Designing a minibinder against a RelE/ParE family toxin

Our target is a type II toxin-antitoxin system RelE/ParE family toxin from Epilithonimonas sp.

Here is the target sequence: MYIELSFQALQDIEEILEYYSRINQKLPTKFLERIEEAKSRIVNSELGFEIKYKTVRTVLLKQFPYHLHYVLKDDNIIIIAVLHSRINPKTYLY

And here is the starting binder: MEESFKERARRFKKRFARLRDRLLEEAEDSGDYSSEDRARLLKLLLAFFAEFDEQIEKFLERNE

Predicted starting complex, target first:
Amino acid sequence: MYIELSFQALQDIEEILEYYSRINQKLPTKFLERIEEAKSRIVNSELGFEIKYKTVRTVLLKQFPYHLHYVLKDDNIIIIAVLHSRINPKTYLY
Amino acid sequence: MEESFKERARRFKKRFARLRDRLLEEAEDSGDYSSEDRARLLKLLLAFFAEFDEQIEKFLERNE
């Protein structure tokens, strides 16, 4: 099982990194570390079960108010968006 | 005026390249980073760029 990021998720991450770089130039690195940490939590959570093909799932980043939105597809995990915790999922078409 | 996917991808590549260069420069210039922290930052950035390039190449091969 392997995690990929969609083009939309890559764009979301770039925008977030740019935002934090204007606040404090060390925050982008911390954000990327939390992204990798969250990816590991997804893999560990999904490895404990047989693969399920269901709705979009989310995981909250530590220290940052963002969720990773992901789906299971063809034995892979695809992160389809990285959204601020206040974003209504119905507003985002997935 | 509607922006094509290829135009969005080109613009994103430019933005991301500038961000990458800034993050790498700060990591190299900062006394706050240990050599281990710099190596970790570089590894994260390279992996992220590699994934971006792979994904964009796939889309450009199928879409305009």

Every structure and effect we discuss comes from a prediction model, and real binding may differ.

As for our first variant, F16H/L23V/E51R/F59L, the binder ends up with worse predicted binding than the parent sequence, our name for the best design so far. The binder's E51 hydrogen bonds to the backbone of target L5, whereas arginine finds no lasting partner. Histidine at 16 only grazes target E14, where phenylalanine rested. V23 and L59 still reach target P28 and F7, respectively. The lost contacts may explain the drop, but we can't single out a mutation.

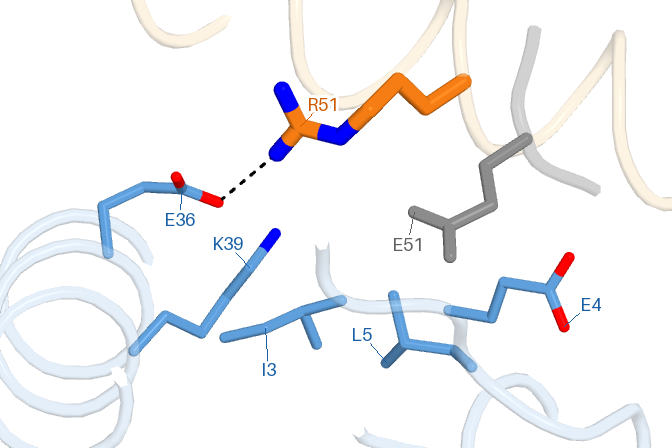
E51R near target L5, E36 and K39, with the old side chain gray, the new one orange and target residues blue. Throughout, dashed lines are the polar contacts of just the one model drawn; some don't hold up in repeat predictions, and the text doesn't count them.

The thing to know about L23Y is that it is predicted to weaken the interaction greatly. Leucine, in the binder's first helix, lies against target P28; with tyrosine, the model cannot place the binder reliably. A large ring with a hydroxyl probably doesn't fit there.

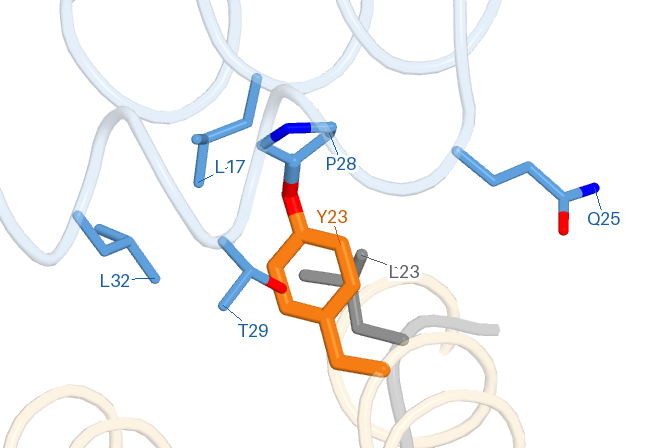
L23Y beside target L17, P28 and T29.

The L44F variant is thought to leave this binder better able to bind. Leucine, in the second helix, touches target L32, while phenylalanine also reaches E33 and E36. The binder's R40 loses its salt bridge to target E33, but its F49 now meets target L32. The broader ring plausibly covers more of this helix, including the hydrocarbon parts of the glutamates. We carry L44F forward.

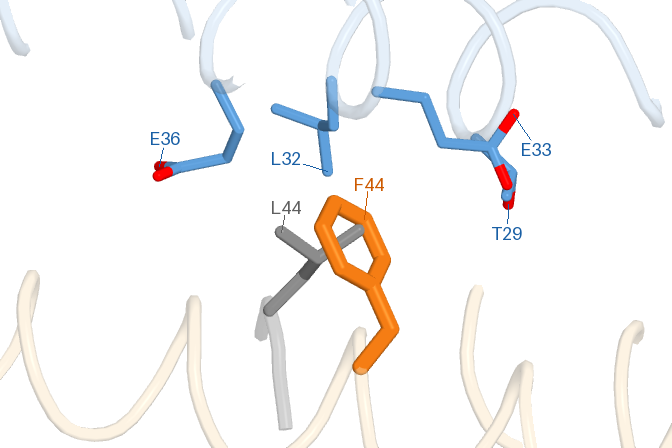
L44F with target L32, E33 and E36.

Next door, with L45K, the binder ends up binding about as well as before in the prediction. Leucine only brushes target T29 and L32. Lysine settles against T29 while the binder's L41 lets go of it, so we may simply be trading contacts. The parent sequence stays.

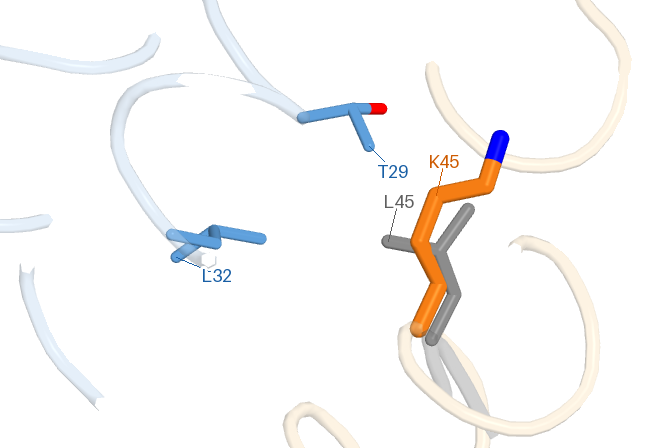
L45K beside target T29 and L32.

The thing to know about F16R/L23V/F48V/Q55Y is that it sharply weakens the modelled interaction. In the parent sequence, F16 meets target E14, L23 meets P28, F48 covers L32 and E36, and Q55 skims the target's first strand. The variant has no dependable placement. Losing the aromatic rings at 16 and 48 could be costly, though the causes can't be separated.

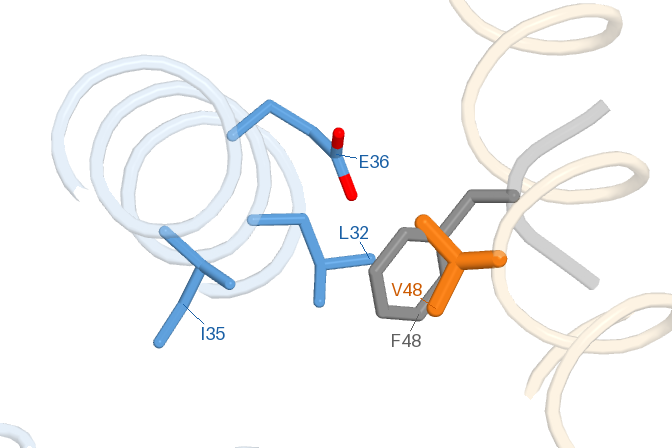
F48V laid onto the earlier design's pose, with target L32, I35 and E36.

The L19E variant is expected to be far less able to bind, and the model finds no convincing complex. The binder's leucine nestles among target E14, L17 and E18. Glutamate would put a negative charge between acidic residues and remove a hydrophobic partner for L17, both likely penalties.

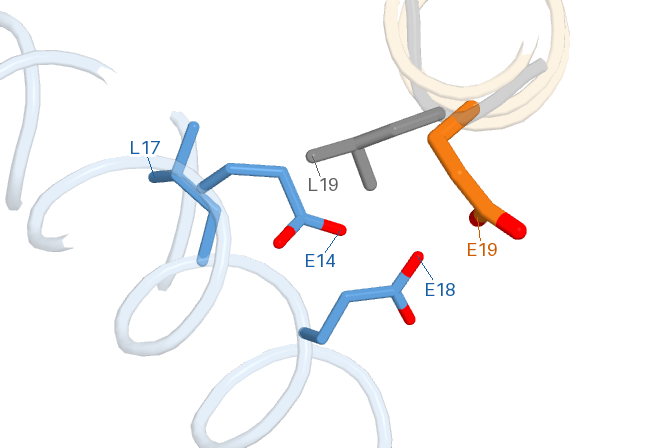
L19E laid onto the earlier design's pose, among target E14, L17 and E18.

As for R15M/L19V/F44N/F48M, predicted binding ends up far worse, with no trustworthy arrangement of the chains. Methionine cannot make R15's salt bridge to target E14, valine shortens the side chain facing target L17, and both rings over target L32 disappear. Any of these might contribute.

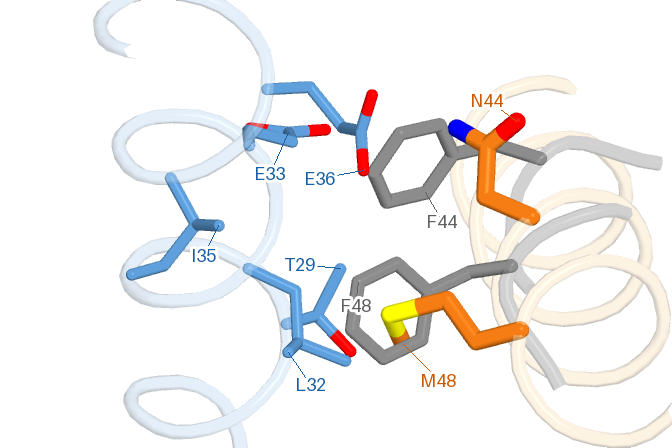
F48M and F44N laid onto the earlier design's pose, near target L32, E33 and E36.

The thing to know about L41F is that it weakens the computed interaction. Both side chains touch target T29, so the ring gains no partner. Elsewhere, despite some new contacts, the binder's F48 loses target E36 and its F49 loses L32. The added bulk may be nudging the second helix out of position.

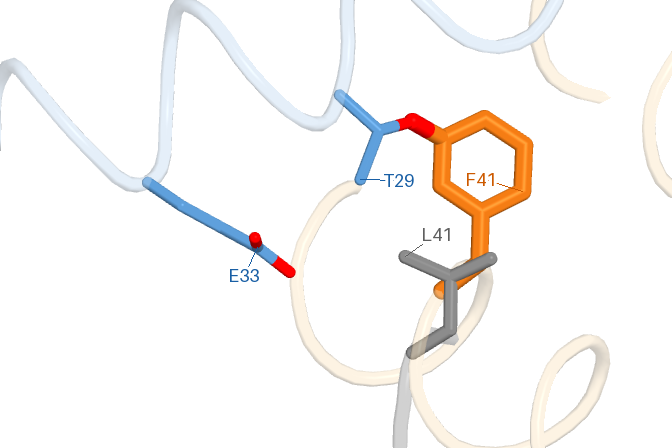
L41F near target T29 and E33.

The R8G variant is thought to be less able to bind. Arginine leans on the ring of target F7, and glycine has no side chain to offer. The binder's F5 also loses F7, and its F59 loses target S6 and L10. Glycine tends to destabilize helices, which could explain these wider losses.

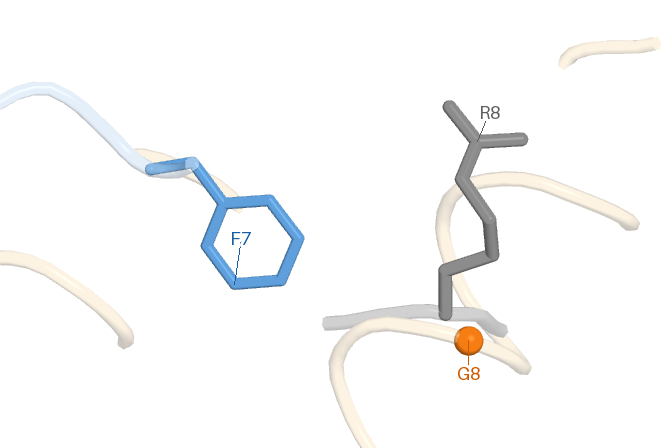
R8G beside target F7.

As for L23H, the binder ends up with worse predicted binding. Histidine still touches target P28, and contacts are even added elsewhere, so the contacts don't explain this. Taken with tyrosine, it suggests that this spot prefers leucine to a ring bearing polar atoms.

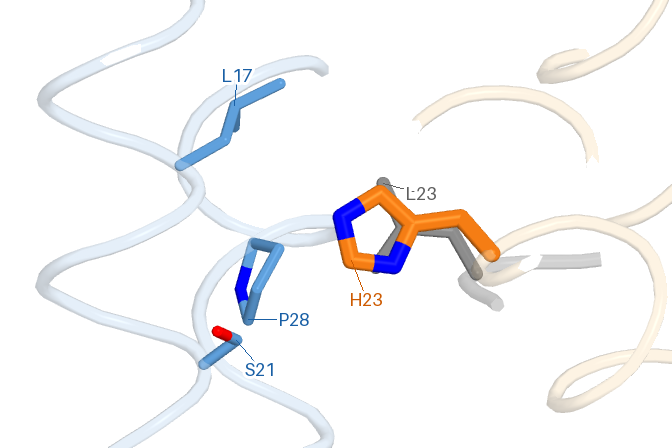
L23H near target L17, S21 and P28.

The thing to know about F59H is that it strengthens the predicted interaction. Near the end of the second helix, phenylalanine rests against target S6, F7 and L10. Histidine keeps S6 and F7 and adds hydrogen bonds to the backbone of L5 and F7. The binder's Q55 also forms hydrogen bonds to the backbone of target I3 and L5. The exposed edge of a strand offers backbone groups to pair with, which probably explains why a polar ring suits this place. F59H joins the parent sequence.

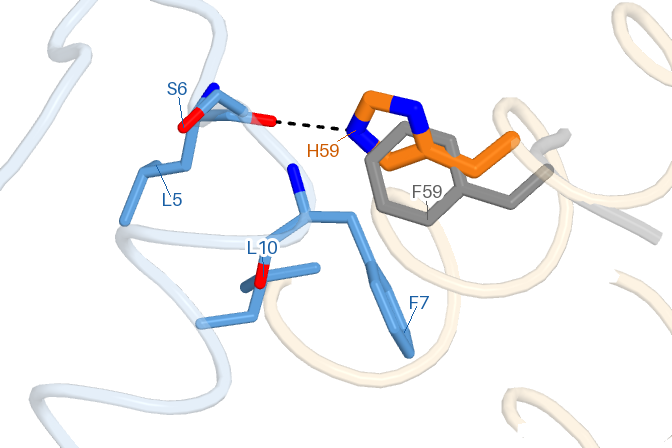
F59H with target L5, S6, F7 and L10.

The F12L/R15K/L19I/L41A variant is expected to be better able to bind. Leucine at 12 keeps phenylalanine's partners, target F7, L10, Q11 and E14. Lysine at 15 still touches target E14, though without the salt bridge. Isoleucine at 19 holds target L17 and E18 and picks up E14. Alanine at 41 releases target T29, which the binder's L45 takes over, and its F16 now reaches target L10. Smaller side chains may let the helices seat better, but the credit belongs to the set, and we keep all four mutations.

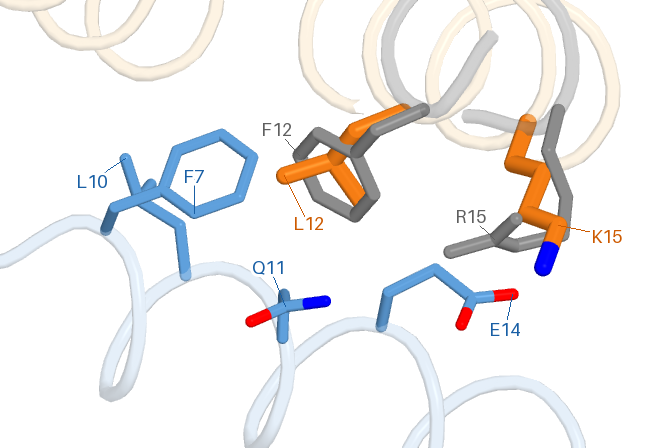
F12L and R15K with target F7, L10, Q11 and E14.

As for R8H/F49W/F52Y/Q55I, the binder ends up far worse in predicted binding, and its position becomes uncertain. In the parent sequence, R8 touches target F7, F49 spans L17 and L32, and F52 sits among L5, L10, I13 and L32. Tryptophan and tyrosine might crowd that hydrophobic surface, and isoleucine lacks the amide with which Q55 can bond to the target backbone. We can't say which matters most.

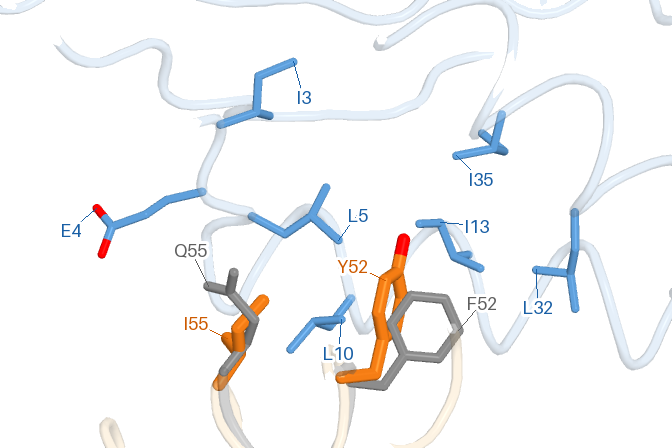
F52Y and Q55I near target E4, L5, L10, I13 and L32.

The thing to know about I19L/R22Y/F52D/R62H is that it greatly weakens the modelled interaction, leaving no reliable complex. Position 19 merely returns to leucine. However, the binder gives up the arginines that form salt bridges, R22 with target E18 and R62 with target E4, and aspartate brings a charge into F52's hydrophobic site. That charge is a natural suspect, though it isn't tested alone.

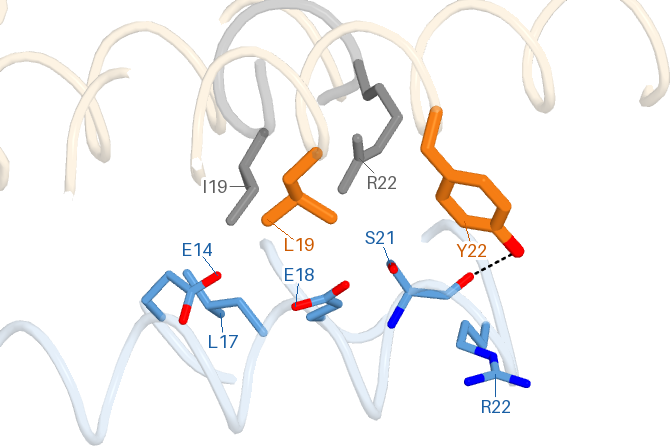
I19L and R22Y near target E14, L17, E18 and S21.

The D32E variant is thought to be about as able to bind as the parent sequence, which we keep. Either acid, in the binder's loop, forms a salt bridge with target K26, so the extra length seems to matter little.

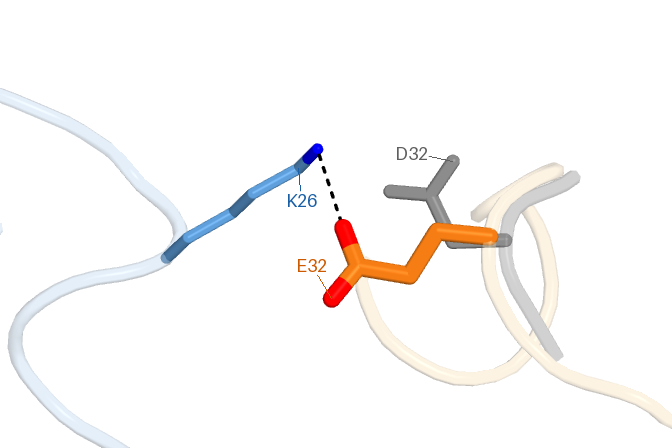
D32E beside target K26.

As for K58R, predicted binding ends up about the same, and the parent sequence stands. Both basic side chains only skim target Y2. Elsewhere, the binder's Q55 regains a backbone hydrogen bond to target I3, while its E51 loses a salt bridge to target K39, with little apparent net effect.

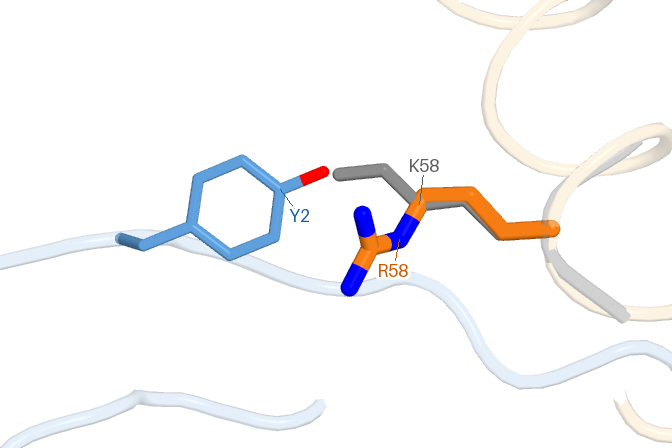
K58R beside target Y2.

So our best design carries F12L/R15K/L19I/L41A/L44F/F59H. It has a confidently modelled interface and is predicted to bind far better than the starting binder.

Here is its sequence: MEESFKERARRLKKKFARIRDRLLEEAEDSGDYSSEDRARALKFLLAFFAEFDEQIEKHLERNE

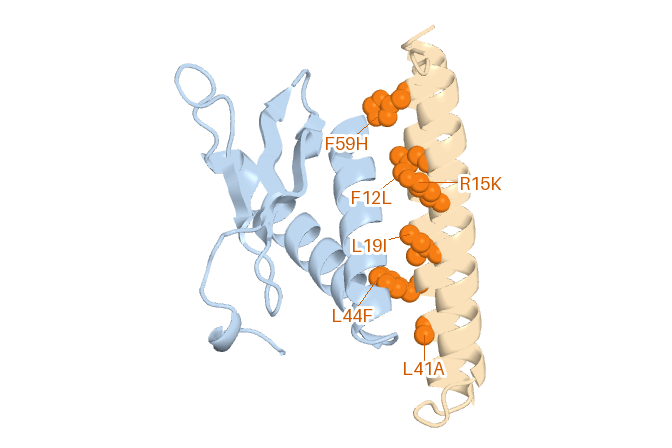
The final complex, with the target pale blue, the binder pale orange and side chains that differ from the start as orange spheres.

What does this target want? The predictions favor a hydrophobic center, with the binder's F16, F49 and F52 together covering target L5, L10, I13, L17 and L32, and phenylalanines at 44 and 48 lying along the helix around target L32. Along the binder's first helix, they favor aliphatic side chains at 12, 19 and 23, facing target L10, L17 and P28, and keeping R8 against target F7.

At the target's first strand, the model favors hydrogen bonding side chains, the binder's H59 and Q55. Around the rim, the best design pairs charges: binder R22 with target E18, R62 with E4, D32 with K26 and E51 with K39, though their individual worth is untested.

The predictions argue against an acid at binder position 19, tyrosine or histidine at 23, a bulky ring at 41 and glycine at 8. More tentatively, because those mutations come in groups, they also argue against disturbing the phenylalanines at 48, 49 and 52.